A minibinder against a Streptomyces CPCC domain protein

A helical leucine, approached by two binder helices at once, is the most distinctive residue of this site on the cysteine-rich CPCC domain-containing protein from Streptomyces. The binder is a 68-residue minibinder. All structures and outcomes here are computed, and none is measured.

The target sequence, which may be one domain of the protein, is: MPTRNKTETACRTCGLDDGEVLFDEYGVPQYVICECCYNESGIGDDTVTQVRELRGYWVGNGAQWHDPKRKPADWDLLKQIGNIPPEWR

The starting binder is: NKKLEERLIKWFPKLFRMVLKEQVKKNKNYTEKEGISLTKFLADIMGVDFEKVEKSSKSIIKEILKSQ

That leucine is target Leu78, and it meets Val19 and Gln23 of the binder's first helix and Leu38 and Phe41 of its second. The first helix also lays Trp11 across target Gly56, Tyr57 and Gly60, while the second sets Ile45 against target Ile81 and Arg89. Binder Lys26 and Asp44 form salt bridges with target Asp76 and Arg89, respectively. Each step mutates the incumbent, the best binder so far, and is judged against it.

Step 1 makes F12Y/E34S/F50Y, and the predicted change in binding is an increase. The positions lie in the binder's first, second and third helices, and none touches the target steadily before or after. Elsewhere, binder Leu4 loses its contact with target Arg52, and binder Met46 with target Arg55. The contacts do not explain the gain. This variant becomes the incumbent.

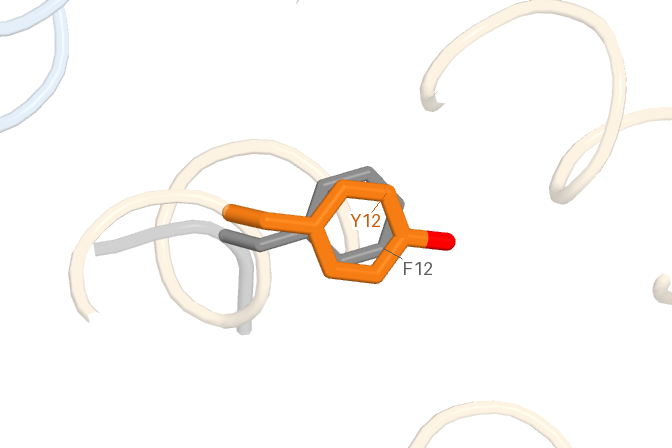
F12Y is shown with the old side chain gray and the new one orange; target residues, blue in close-ups, are too distant to appear. Here and below, any dashes link polar atoms that lie close in one sampled model; the text goes by what most predictions agree on, which may be fewer bonds.

In step 2, introducing K3E/F16L into the binder raises its predicted affinity. Both positions are in the first helix, without steady target contacts in either form. Binder Phe41 now reaches target Ile81, so a small adjustment of the helices may improve hydrophobic packing, though neither mutation can be credited alone. Both are carried forward.

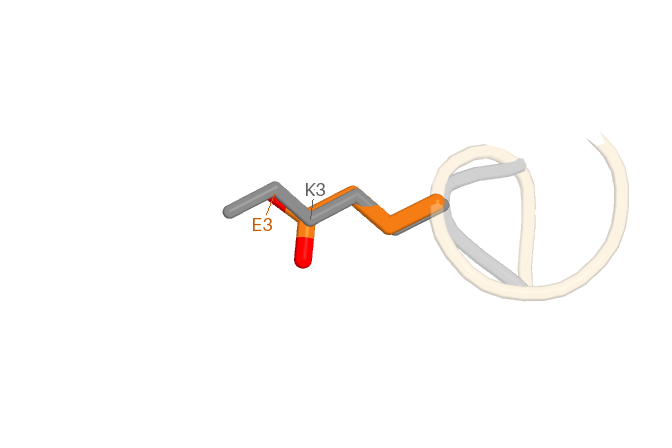
K3E is shown, with no target residue near enough to draw.

Step 3 is F41M/G47D, which makes the modelled interaction far weaker relative to the incumbent. Binder Met41 keeps the contact with target Leu78 but gives up Ile81. In a binder loop, Asp47 forms a salt bridge with target Arg52, which the glycine only grazed. Meanwhile binder Trp11 loses target Tyr57, and binder Ile45 loses target Ile84 and Arg89. The new charge pair apparently cannot repay the lost packing, and replacing a flexible glycine may also strain the loop. The incumbent stays.

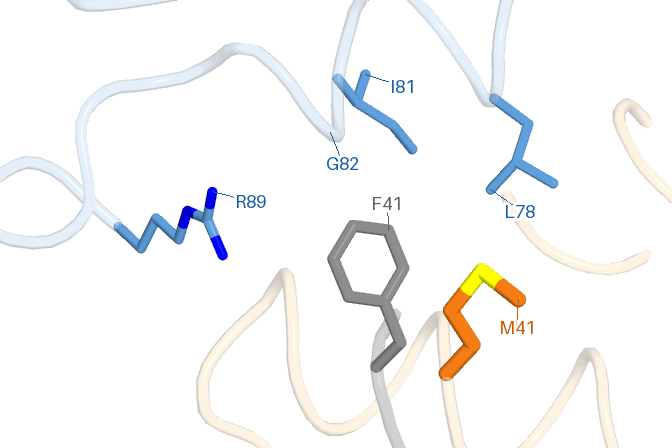
F41M is shown with target Leu78, Ile81, Gly82 and Arg89.

When step 4 introduces E22A/F41L into the incumbent, predicted binding is weakened. Binder position 22, in the first helix, has no steady contact either way. Where the Phe41 ring rested on target Leu78 and Ile81, leucine only brushes target Leu78 and Arg89, and binder Ile45 loses target Ile84. Thinner packing may contribute, but this step cannot separate it from an indirect effect of E22A. Neither mutation is kept.

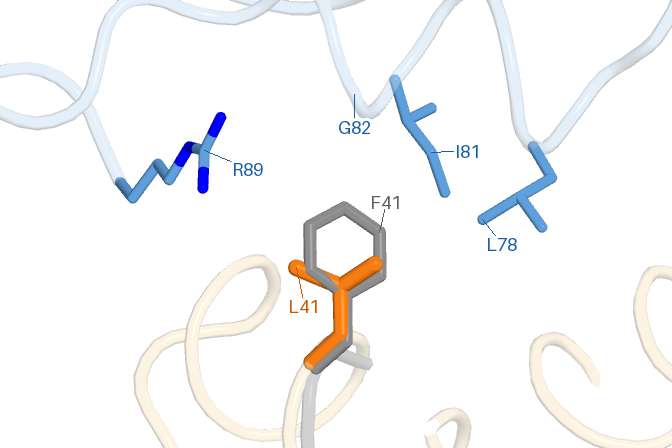
F41L is shown beside target Leu78, Ile81, Gly82 and Arg89.

Step 5 tries L8D/W11H/I45F: predicted binding deteriorates sharply versus the incumbent. The variant cannot be placed on the target with confidence, so only the old contacts are known. Binder Leu8 lay against target Arg52, and binder Trp11 covered target Gly56, Tyr57 and Gly60. Binder Ile45 fitted against target Ile81, Ile84 and Arg89, its backbone hydrogen bonded to target Arg55. A new charge, a smaller ring and a bulkier side chain could each disturb these nonpolar contacts. The variant is dropped.

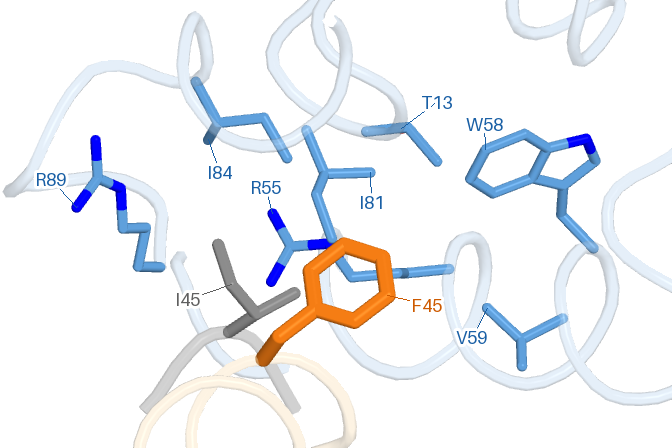
I45F is shown among target residues including Arg55, Trp58, Ile81, Ile84 and Arg89.

Step 6 makes W11N/E22L/D44Y, and the predicted change in binding is a large decrease. Binder Asn11 touches target Gly60 and hydrogen bonds to its backbone, but no longer covers target Gly56 and Tyr57. Binder Tyr44 leans on target Arg89 in place of the salt bridge, and binder Leu22 meets the charged target Asp76. The pose shifts: binder Leu4 moves from target Thr49 and Glu53 to Gly56 and Tyr57, and binder Arg7 loses its salt bridge with target Glu53. Losing both the broad ring and the charge pairing plausibly lets the binder slide. The incumbent stands.

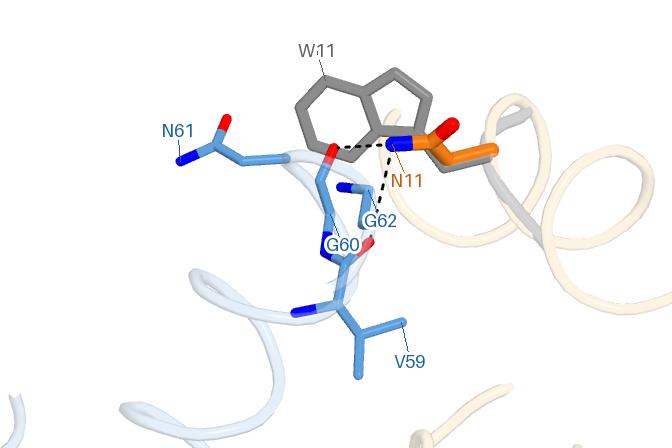
W11N is shown with target Val59, Gly60, Asn61 and Gly62, the old binder laid onto the new pose.

In step 7, introducing P13K/T39A/S56E raises the binder's predicted affinity. These positions, one in each binder helix, make no steady target contact before or after. Elsewhere, binder Arg7 gains a hydrogen bond to target Tyr57, binder Trp11 gains one to the backbone of target Gly56, and binder Met46 returns to target Arg55. Binder Leu4, Trp11 and Met18 lose contact with target Thr49, Gly60 and Ala63, respectively. Each new residue favors a helix more than the one it replaces, so better-formed helices may seat the interface more precisely. All three are carried forward.

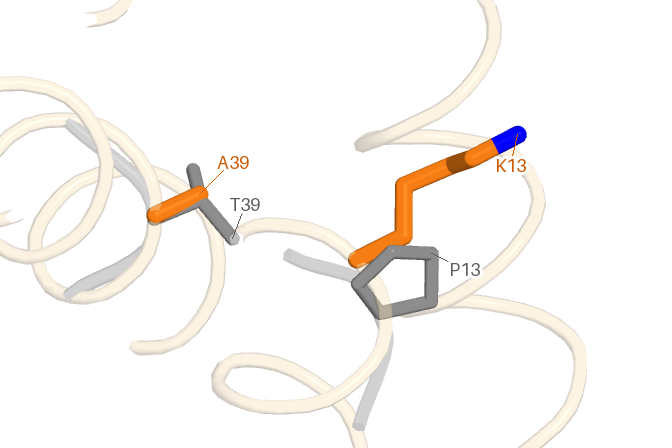
P13K and T39A are shown, with no target residue within drawing range.

Step 8 is W11L/K14I/L38V, which makes the modelled interaction much weaker than the incumbent's. Binder Trp11 spanned target Glu53, Gly56 and Tyr57, whereas leucine reaches only Gly56 and has no side-chain donor for the hydrogen bond. Binder Ile14 loses the lysine's bond to the backbone of target Gly60 and scarcely meets target Val59. Binder Val38 still touches target Leu78. Binder Arg7 and Leu8 also lose their links to target Tyr57 and Arg52. The likely damage is along the first helix, where the target's glycines leave backbone open to a flat ring and to donors. Nothing is kept.

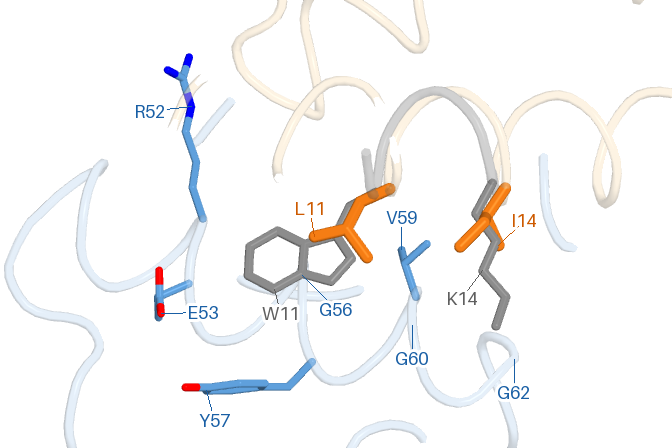
W11L and K14I are shown with target residues including Glu53, Gly56, Tyr57, Val59 and Gly60.

When step 9 introduces N27D/F41L, predicted binding is left essentially unchanged. Binder position 27, in a loop, has no steady target contact in either form. As in step 4, binder Leu41 only skims target Leu78 and Arg89, and binder Ile45 loses target Ile84. This time binder Leu15 gains target Ile81, perhaps covering for the missing ring. Both the background and the partner mutation differ from step 4, so the cause is uncertain, but leucine can be tolerated here. The incumbent is retained.

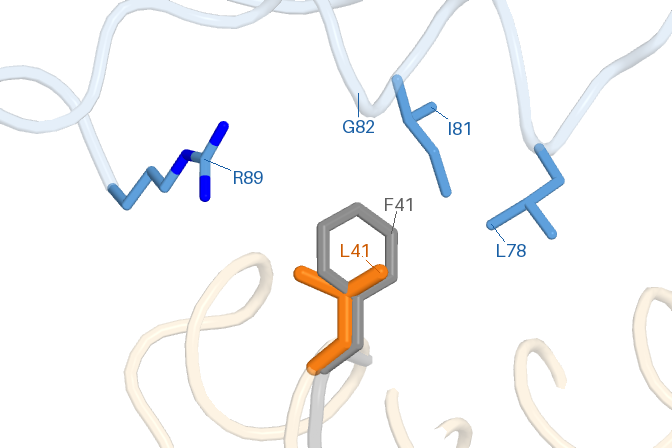
F41L is shown near target Leu78, Ile81, Gly82 and Arg89.

Step 10 tries L38E/I45Y: predicted binding falls far below the incumbent's. No reliable pose emerges. Glutamate puts a charge where binder Leu38 met the hydrophobic target Leu78, and tyrosine puts a large, polar-tipped ring where binder Ile45 met target Ile81, Ile84 and Arg89. Either could dislodge the second helix, and both are discarded.

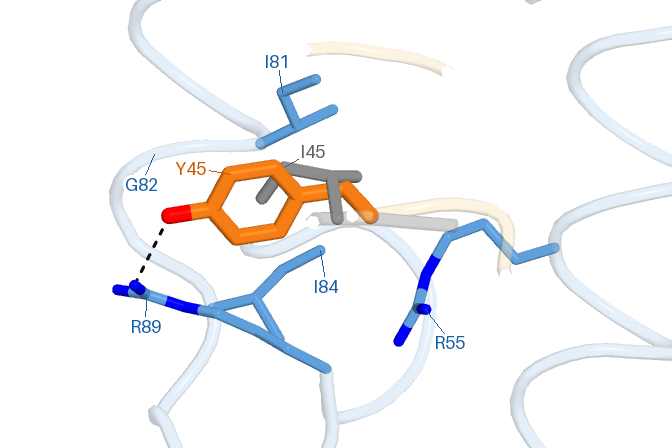
I45Y is shown with target Arg55, Ile81, Gly82, Ile84 and Arg89.

Step 11 makes F41Q/M46Q, and the predicted change in binding is a decrease. Binder Phe41 sat against target Leu78 and Ile81, and binder Met46 against target Arg55 and Val59; the glutamines make only glancing contacts. Binder Leu15 again picks up target Ile81, but binder Arg7 loses its bond to target Tyr57 and binder Ile45 loses target Ile84. A pair of polar amides seems poorly suited to this largely nonpolar surface. The incumbent stays.

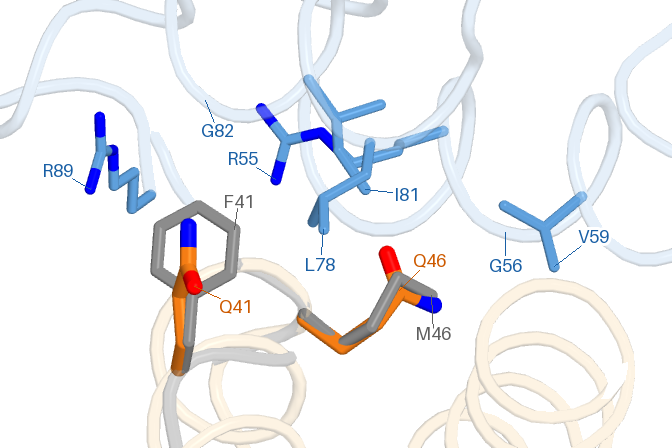
M46Q and F41Q are shown with target residues including Arg55, Val59, Leu78 and Ile81.

In step 12, introducing Y12F/S34E/E56S keeps predicted affinity about where it is. These mutations restore three starting residues, and none contacts the target steadily in either form. The gains of steps 1 and 7 may therefore owe more to F50Y and to P13K or T39A, although offsetting effects are possible. The reversions are not adopted.

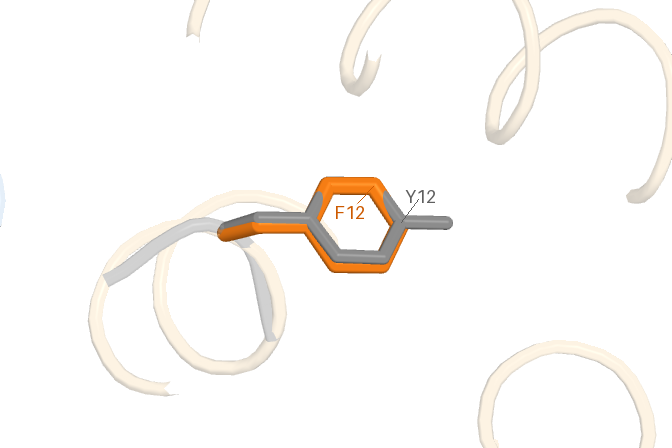
Y12F is shown, with no target residue close enough to appear.

Step 13 is S34M/S37E, which makes the modelled interaction neither appreciably stronger nor weaker than the incumbent's. Neither second-helix position holds a target contact before or after, which may be why a hydrophobic side chain and a charge pass with little effect. The incumbent is unchanged.

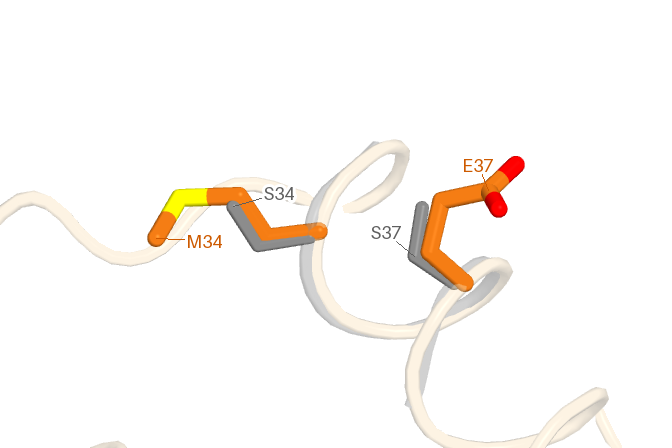
S34M and S37E are shown, with the target too distant to draw.

When step 14 introduces L4W/K26Y/I45W, predicted binding is greatly weakened. The binder has no dependable placement. Tyrosine cannot reproduce the salt bridge from binder Lys26 to target Asp76, and tryptophan adds bulk both at binder position 4, beside target Glu53, and at position 45. Every aromatic replacement of binder Ile45 has now come with an uncertain pose, suggesting limited room by target Ile81, Ile84 and Arg89, though none was made alone. The variant is set aside.

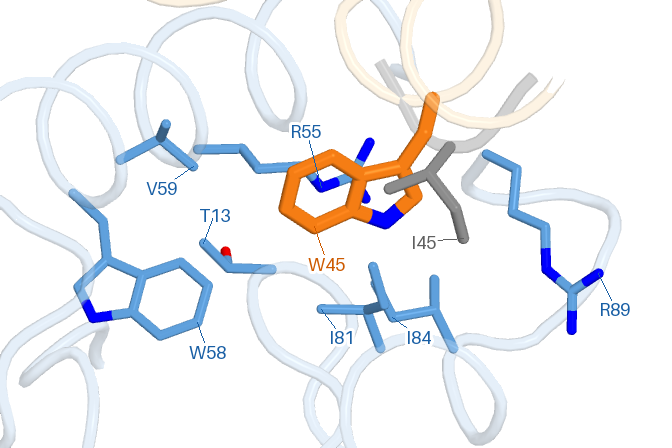
I45W is shown among target residues including Arg55, Trp58, Ile81, Ile84 and Arg89.

Step 15 tries R7H/L15V/L38M: predicted binding deteriorates steeply versus the incumbent. Again the pose is too uncertain to read. Histidine, shorter and mostly neutral, is unlikely to replace binder Arg7 in its salt bridge with target Glu53 and hydrogen bond to target Tyr57. The other mutations reshape the binder leucines that rested on target Val59 and Leu78, and may share the blame. None is kept.

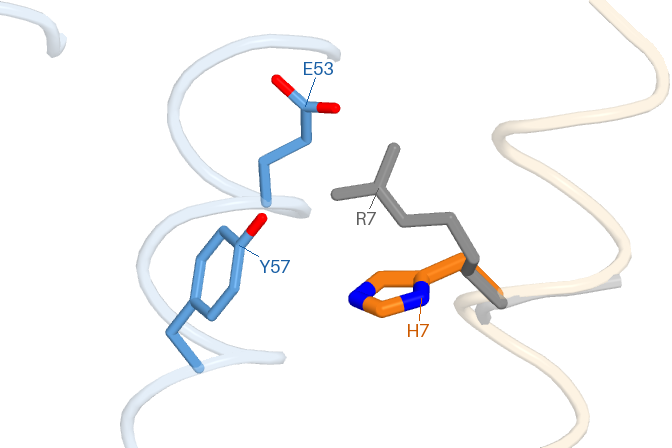
R7H is shown with target Glu53 and Tyr57, the variant laid onto the earlier design's pose.

Step 16 makes R7V/L38I, and the predicted change in binding is a large decrease. Binder Val7 has no steady contact, so the links to target Glu53 and Tyr57 vanish, and binder Trp11 loses its hydrogen bond to target Gly56. Binder Ile38 still meets target Leu78, and binder Phe41 gains target Gly82. The lost arginine is the likelier cause, but a cost from the branched Ile38 cannot be excluded. The incumbent stays.

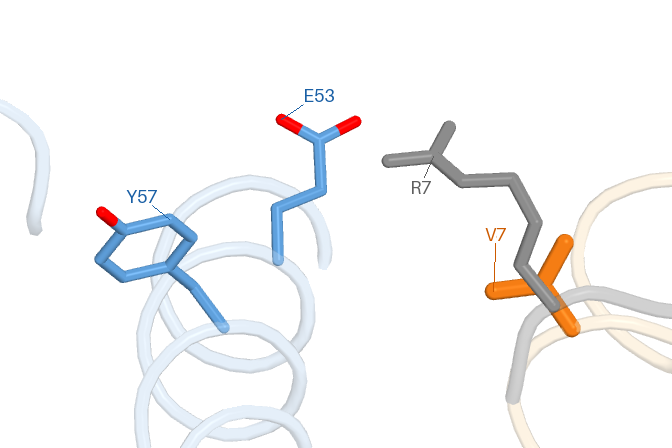
R7V is shown with target Glu53 and Tyr57.

The best design overall is the one from step 7, carrying K3E/F12Y/P13K/F16L/E34S/T39A/F50Y/S56E. Its predicted binding is far better than the start's, and its interface is modelled with confidence. None of its mutations contacts the target steadily, so they presumably act through the binder's own structure.

Its sequence is: NKELEERLIKWYKKLLRMVLKEQVKKNKNYTEKSGISLAKFLADIMGVDYEKVEKESKSIIKEILKSQ

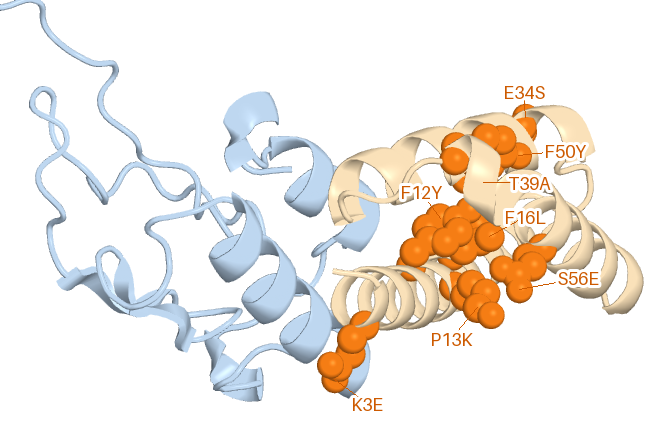
The final complex is shown with the target pale blue, the binder pale orange and the side chains that differ from the start as orange spheres.

The predictions favor a binder whose first helix offers arginine at position 7 to target Glu53 and Tyr57, tryptophan at 11 to the surface around target Gly56, and a donor such as lysine at 14 to the backbone of target Gly60. They favor nonpolar side chains over target Val59, Leu77, Leu78, Ile81 and Ile84, supplied here by binder Leu15, Val19, Leu38, Phe41, Ile45 and Met46, with leucine at 41 acceptable in one setting. Binder Lys26 and Asp44 complement target Asp76 and Arg89, and helix-favoring residues away from the interface appear to help. Because the mutations came in groups, each preference is an inference. On that basis, the predictions argue against aromatic rings at binder position 45, smaller residues at 7 and 11, replacing Leu38, and polar or charged side chains on the target's hydrophobic patch.